The target is a Sigma-70 family RNA polymerase sigma factor from Microbacteriaceae, possibly just one domain of it.

Target sequence: MIGNEPAMDALMRVDTDVETFIRLIADEVLAYFARRVTPHEDAADCLSETLLVLWRRRDNLPQADAERRAWSFGVAHNVLAAHRRNGVRRLALTGRLRDELRVWPIAPESSDDAAITALASLSARDQELVTLVVWEGLSIAEAGSIIGIRPEAARARYSRARRNLRTRLSRDIRS

Starting minibinder: EEELREAFYKIKKRNIAKIKKQFDDEESIEFLAKLFSENFPKLIEIIIEFYFKKPSEEDKKLIKFIFD

This is the structural model for those sequences.
Amino acid sequence: MIGNEPAMDALMRVDTDVETFIRLIADEVLAYFARRVTPHEDAADCLSETLLVLWRRRDNLPQADAERRAWSFGVAHNVLAAHRRNGVRRLALTGRLRDELRVWPIAPESSDDAAITALASLSARDQELVTLVVWEGLSIAEAGSIIGIRPEAARARYSRARRNLRTRLSRDIRS
Amino acid sequence: EEELREAFYKIKKRNIAKIKKQFDDEESIEFLAKLFSENFPKLIEIIIEFYFKKPSEEDKKLIKFIFD
Repeated sequence: MIGNEPAMDALMRVDTDVETFIRLIADEVLAYFARRVTPHEDAADCLSETLLVLWRRRDNLPQADAERRAWSFGVAHNVLAAHRRNGVRRLALTGRLRDELRVWPIAPESSDDAAITALASLSARDQELVTLVVWEGLSIAEAGSIIGIRPEAARARYSRARRNLRTRLSRDIRS
Repeated sequence: EEELREAFYKIKKRNIAKIKKQFDDEESIEFLAKLFSENFPKLIEIIIEFYFKKPSEEDKKLIKFIFD
């Protein structure tokens, strides 16, 4: 079977499949950074870096769709973490402006924003664990793997985070 | 809004230069350049909508998660 064309055709079909995947996941990665990164030009850089990594590694992506997706968000998370390390250094130089851009809208106009506000009471790792599951739709085990914790620890932290948010949100809404 | 578009134009040019530094083959350069060209306007629109509209959908998902 080898020949030059059959193997090339199969690789071209795989490359087309991977191209389709990267094009589709780009929308989700874009939303991931739009939710988490300020200022907005930094979100564009994060998106671009993530897509470059995915393309560079395109021949080595996991084959199962769910694993590819989770792996892609793992790349996005690493890019976000690197950005935040660099942003800390830049904060020392441009601190006040950066803080204003990282803050959620000045005041929630409705109780619908109260949950996002309550999220700030969690550690950064617990925030990422919860939002990867709730916003990006990953399993708890997948989100745990991305942030570097074992599945059982991820489930325990997720459950505790949910309880903490429920308690805080109930108190803040009902006084 | 014009400030956002001007900033993204500079970022787009910077990232196209990054592509050309990392990849020599025309297929990679064309794919990534097209991908960025398609996605940067979408990002601008989402950011503009975020600033002029409440991010209530994400909050609704969190509320559902918390009270389910």

Every structure and effect below is computed by a structural model, not measured: likely, but unverified.

The first mutant combines Lys42Arg and Pro55Phe. In the binder's helix 2, Lys42 forms a salt bridge with the target's Asp27; Pro55, in the loop before helix 3, only grazes the target's Ile116. The mutant is a poorer predicted binder, so the start remains the running best. Arg42 keeps the salt bridge and Phe55 reaches the target's Leu97 and Ile116, but the binder's Asp59 loses its hydrogen bond to the backbone of the target's Ala115. Perhaps the bulky ring disturbs its surroundings more than it helps.

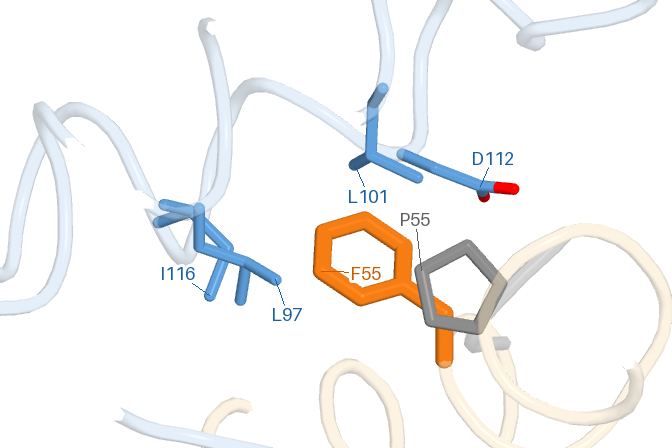
Pro55Phe near the target's Leu97, Leu101, Asp112 and Ile116, with the old side chain in gray, the new one in orange and the target's residues in blue. The close-ups each come from a single predicted structure, whose polar contacts are dashed; the discussion ignores those that don't recur across predictions.

The next mutant carries Ala7His, Ser28Tyr, Leu35Trp and Tyr51Leu. Ala7 (helix 1) lightly touches the target's Glu41, and Tyr51 (loop) its His40 and Leu101. In helix 2, Ser28 hydrogen-bonds to the target's Trp55, while Leu35 sits against Arg23 and Leu51. Together the changes are predicted to impair binding, and none is kept. The model no longer places the binder reliably, so there are no new contacts to read. Larger side chains at 28 and 35 may simply not fit, but the four changes can't be separated.

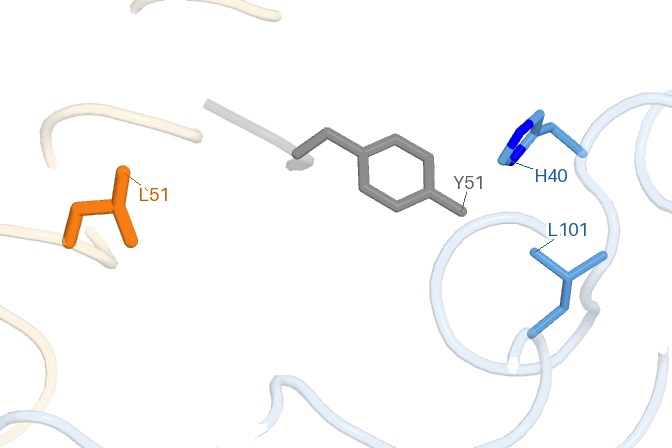
Tyr51Leu laid onto the earlier design's pose, with the target's His40 and Leu101.

Next come Arg14Ala and Lys42His. Arg14, in helix 1, forms a salt bridge with the target's Asp45, and Lys42 still pairs with Asp27. This mutant ranks lower than the running best, which stays unchanged. Its placement is uncertain too. Alanine has no charge and histidine is mostly neutral at physiological pH, so weaker attraction to the two target aspartates is a plausible cause.

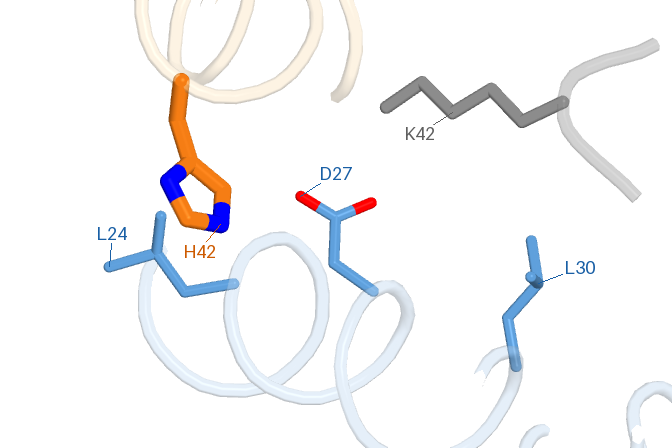
Lys42His laid onto the earlier design's pose, beside the target's Leu24, Asp27 and Leu30.

Now two helix 3 changes, Asp59Tyr and Phe67Ser. Asp59 hydrogen-bonds to the backbone of the target's Ala115 and Ile116 but lies uncomfortably near Asp113, a like charge. Phe67 rests on Arg166 and Leu169. Predicted affinity is essentially unchanged, and neither change is carried forward. Tyr59 now contacts the target's Ile116 and Trp135, whereas Ser67 hardly reaches Arg166. The new aromatic contact may offset what the smaller serine gives up.

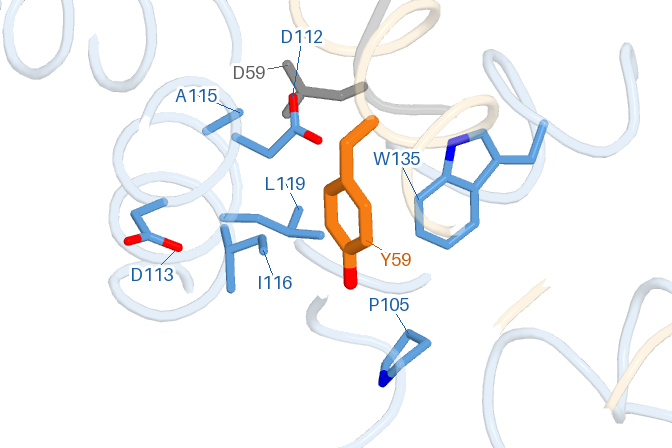
Asp59Tyr among the target's Pro105, Asp112, Asp113, Ala115, Ile116, Leu119 and Trp135.

The following mutant has Phe23Trp, Asn39Pro, Phe50His and Lys54Arg. Phe23, in the loop after helix 1, covers the target's Trp55 and Arg56; Phe50, at the end of helix 2, meets Trp104. Asn39 (helix 2) makes marginal contact around the target's Asp27 and Leu30, as does Lys54 (loop) near Ser110 and Asp113. The modelled interface deteriorates, and all four changes are dropped. No dependable pose remains. Proline commonly disrupts a helix, making Asn39Pro a suspect, though not a proven one.

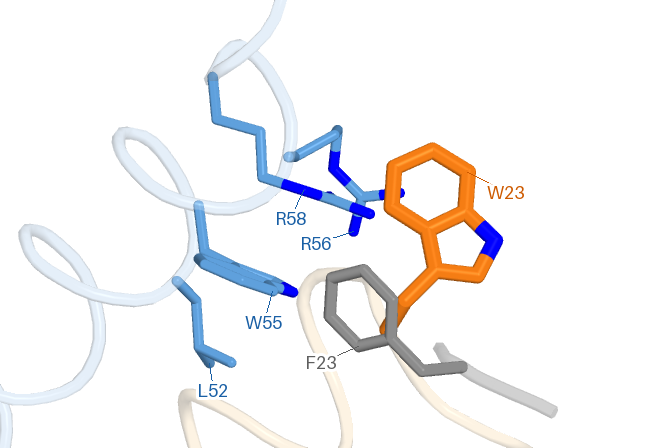
Phe23Trp laid onto the earlier design's pose, with the target's Leu52, Trp55, Arg56 and Arg58.

Leu35Lys and Ile66Leu come next. Leu35 is the helix 2 residue against the target's Arg23 and Leu51. Ile66, in helix 3, sits on Leu165, Arg166 and Leu169, and its backbone hydrogen-bonds to Arg166. This is a far poorer predicted binder, and the running best stands. Again the binder has no trustworthy placement. Lysine puts a positive charge where a greasy side chain had faced a leucine and an arginine, a likely problem, but the leucine at 66 isn't tested separately.

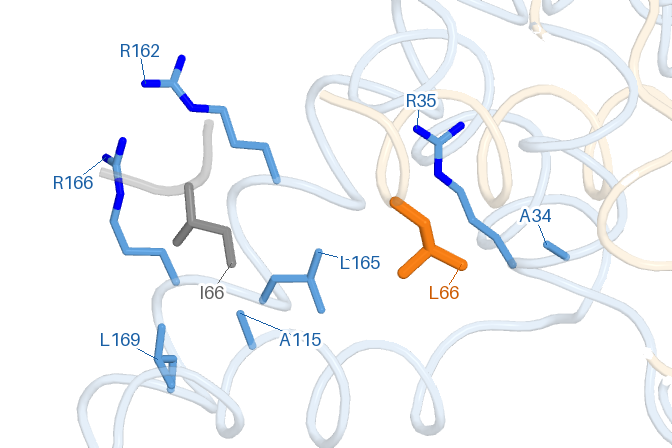
Ile66Leu laid onto the earlier design's pose, near the target's Ala34, Arg35, Ala115, Arg162, Leu165, Arg166 and Leu169.

Another pair is Phe36Ile and Leu62Ala. Phe36 (helix 2) packs on the target's Ser48; Leu62 (helix 3) covers Ala115, Ile116, Val134 and Trp135. The mutant ranks level with the running best and is not adopted. Ile36 still meets Ser48, while Ala62 barely reaches Val134. The whole pose shifts, with the binder's Leu32 gaining the target's Leu52 and its Ile46 losing Leu30. Such small gains and losses may roughly cancel.

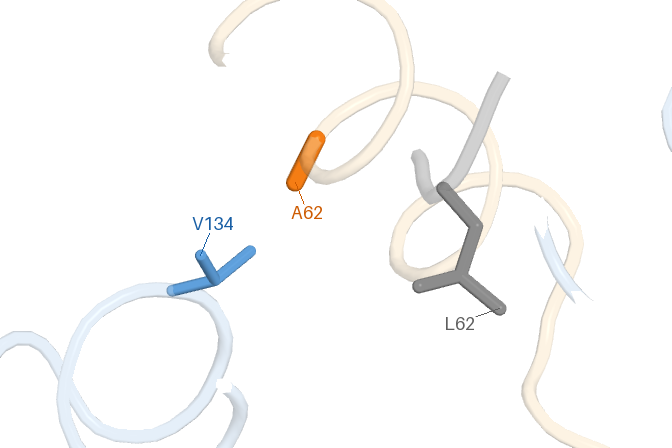
Leu62Ala beside the target's Val134, with the old binder laid onto the new pose.

Ile66Asn is tried alone, at the helix 3 position whose side chain lies on the target's Leu165, Arg166 and Leu169. It is a better predicted binder and becomes the running best. Asn66 now touches Val134, and its backbone hydrogen-bonds to Arg162 instead of Arg166. The pose shifts as well, and the binder's Glu58 loses its salt bridge with the target's Arg35. The credit belongs to this one change, but the contacts don't explain the gain.

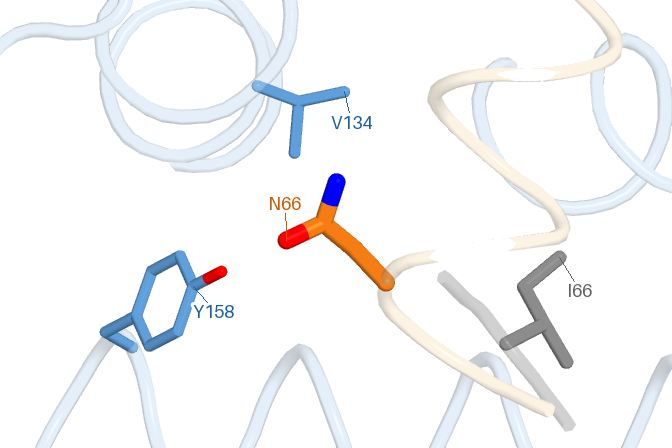
Ile66Asn with the target's Val134 and Tyr158, the old binder laid onto the new pose.

On that background, the next mutant has Asn15Val and Phe50Met. Asn15, in helix 1, hydrogen-bonds to the target's Asp45 and Ser48; Phe50 now packs on His40. Predicted affinity is lower, so both are left behind. Val15 touches Ala44 and Ser48, and Met50 still meets His40. However, Asn15's hydrogen bonds are gone, as are those from the binder's Lys18 to Ser48 and the backbone of Asp45. Valine's side chain cannot hydrogen-bond, a likely drawback at this polar spot.

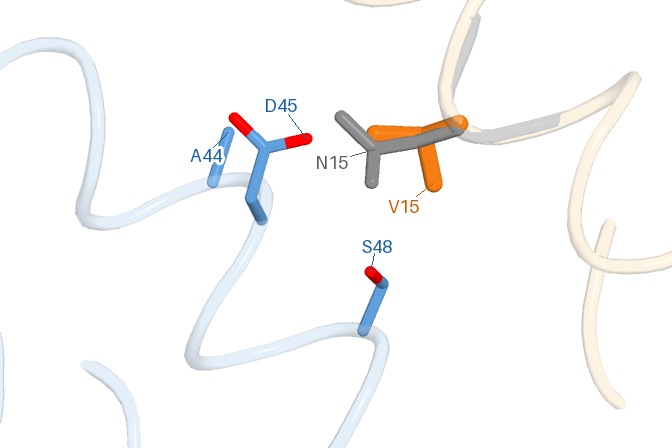
Asn15Val facing the target's Ala44, Asp45 and Ser48.

Leu4Ala and Tyr51His follow. Leu4, near the start of helix 1, packs on the target's Leu97. Tyr51, in the loop, contacts His40, Arg98 and Leu101 and hydrogen-bonds to Glu41. Binding is predicted to be impaired severely, and the running best is retained. The binder can't be placed with confidence. Both changes shrink a sizeable side chain, so lost packing is a reasonable guess, with the blame unassigned.

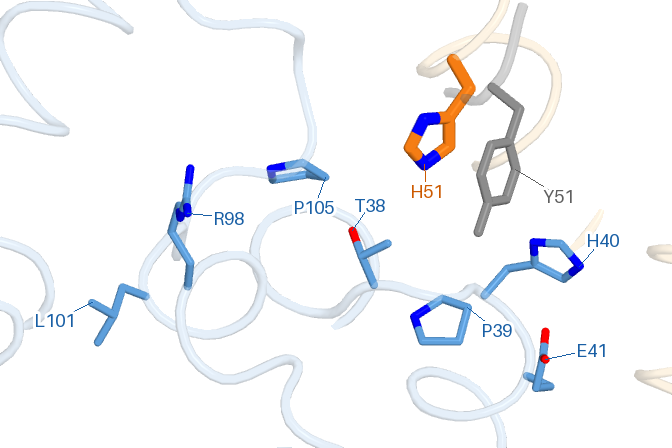
Tyr51His amid the target's Thr38, Pro39, His40, Glu41, Arg98, Leu101 and Pro105.

Four changes come together next: Ile11Arg, Asn39Gln, Lys54Asn and Lys60Ile. Ile11 (helix 1) packs on the target's Glu41, Asn39 has only marginal contacts, and Lys54 scarcely touches Ala107. Lys60 (helix 3) forms a salt bridge with Asp113 and rests on Ile116. The modelled interface improves, and all four changes join the running best. Arg11 forms salt bridges with the target's Asp42 and Asp45, Gln39 hydrogen-bonds to Asp27, and Asn54 does so to the backbone of Ala34 and Arg35. Ile60 keeps only Ile116. Arginine's charge suits this acidic patch, but the gain belongs to the set.

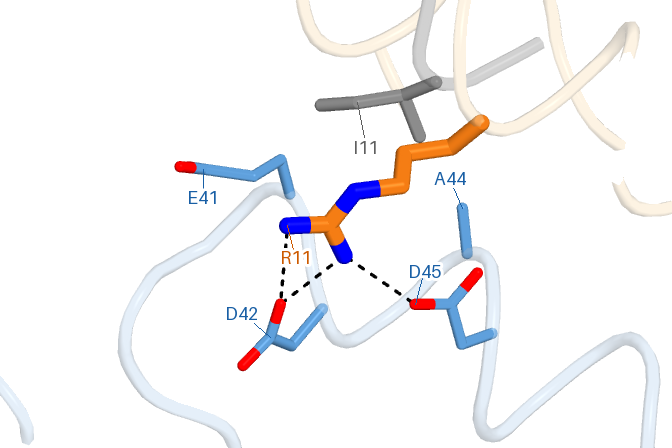
Ile11Arg with the target's Glu41, Asp42, Ala44 and Asp45.

The next mutant brings Arg11Gln, Leu35Ile, Phe36Gly and Lys42His. Arg11 holds the salt bridges just described, and Lys42 the one with the target's Asp27. Leu35 packs on Arg23 and Leu51, Phe36 on Ser48, Leu51 and Leu52. It ranks far lower, and nothing is carried forward. No reliable contacts survive to compare. Losing positive charge opposite target acids probably hurts, though glycine also strips away a whole side chain at 36.

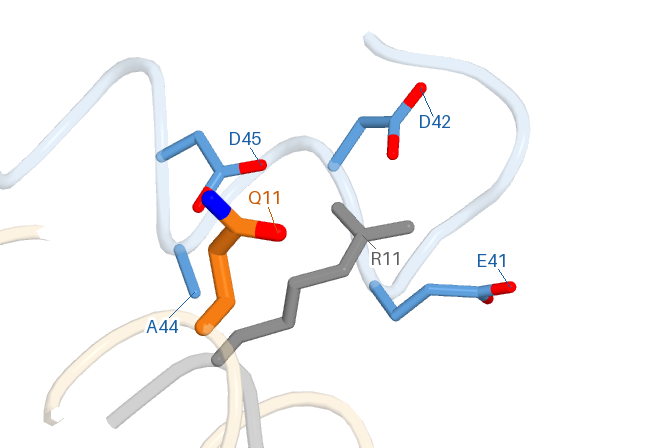
Arg11Gln laid onto the earlier design's pose, with the target's Glu41, Asp42, Ala44 and Asp45.

Phe36Val and Phe40Ile are paired in helix 2. Phe36 packs on the target's Ser48, Leu51 and Leu52, and Phe40 on Ala44. The pair is predicted to improve binding, and both enter the running best. Val36 keeps only Ser48 and Ile40 keeps Ala44, yet the binder's Lys18 gains a salt bridge with Glu49 and its Phe23 gains Leu52. Smaller side chains may let the helix settle better, but the two aren't separated.

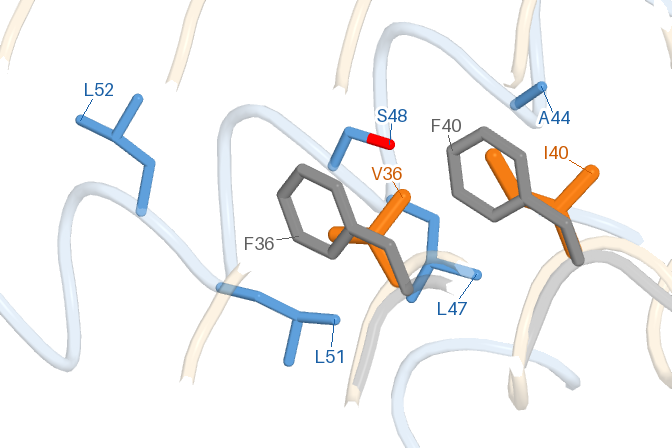
Phe36Val and Phe40Ile against the target's Ala44, Leu47, Ser48, Leu51 and Leu52.

Now Phe8Arg, Arg11Lys, Ile63Met and Lys64Gln. Phe8 (helix 1) packs on the target's His40, Glu41 and Ala44, while Arg11 adds a hydrogen bond to the backbone of Glu41 to its salt bridges. In helix 3, Ile63 covers Val134 and Trp135, and Lys64 pairs with Asp113. This is a much poorer predicted binder; all four are rejected. The pose is unreliable. Glutamine cannot replace lysine's charge beside Asp113, one likely contributor among several.

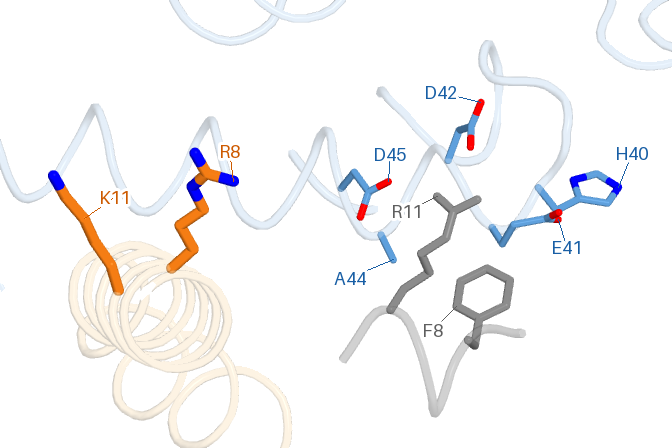
Arg11Lys and Phe8Arg laid onto the earlier design's pose, with the target's His40, Glu41, Asp42, Ala44 and Asp45.

Phe50Met returns, this time alone. In the current model, Phe50 has no steady contact with the target. Even so, the mutant ranks lower, and phenylalanine stays. Met50 gains the target's Ala34, but the binder's Leu4 loses His40, Phe23 loses Arg56 and Tyr51 loses Ala34. The effect therefore looks indirect; the contacts don't show why.

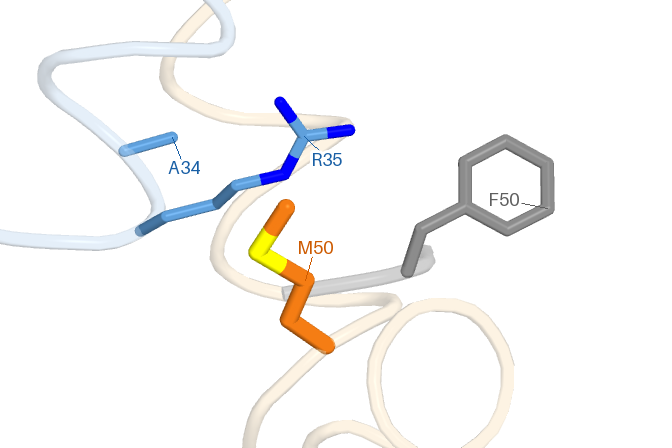
Phe50Met beside the target's Ala34 and Arg35.

The overall best is thus the start plus Ile66Asn, Ile11Arg, Asn39Gln, Lys54Asn, Lys60Ile, Phe36Val and Phe40Ile, and it is a far better predicted binder than the start.

Final design: EEELREAFYKRKKRNIAKIKKQFDDEESIEFLAKLVSEQIPKLIEIIIEFYFKNPSEEDIKLIKFNFD

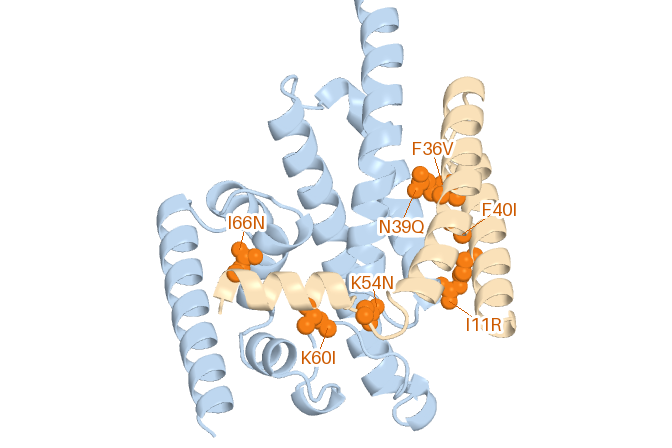
The whole final complex, target in pale blue and binder in pale orange, with side chains that differ from the start as orange spheres.

So what does this target want? On helix 1, the predictions favor basic and polar side chains facing its acidic patch: Arg11 for Asp42 and Asp45, Asn15 for Asp45, and Lys18 for Glu49. Phe8 adds packing on His40 and Ala44. On helix 2, Lys42 answers Asp27; arginine and histidine there both appear in lower-ranked mutants, though always with other changes. Phe31, Leu32, Leu35, Leu43 and Ile46 supply the greasy surface for Ile22, Leu30, Leu51, Leu52 and Trp55. Every replacement tried at Leu35 sits in a lower-ranked mutant, again never alone. Val36 and Ile40 are favored as a pair over two phenylalanines.

On helix 3, Ile63 and Phe67 cover Val134 and its neighbors, Asp59 pairs with Arg35, and Lys64 with Asp113. Asn66 and Phe50 have the clearest support, since each was compared singly with an alternative, even if the reasons remain obscure. The predictions advise against removing positive charge opposite the target's acids, putting charge into the greasy part of helix 2, or placing proline within a helix, though each of those warnings comes from combined changes.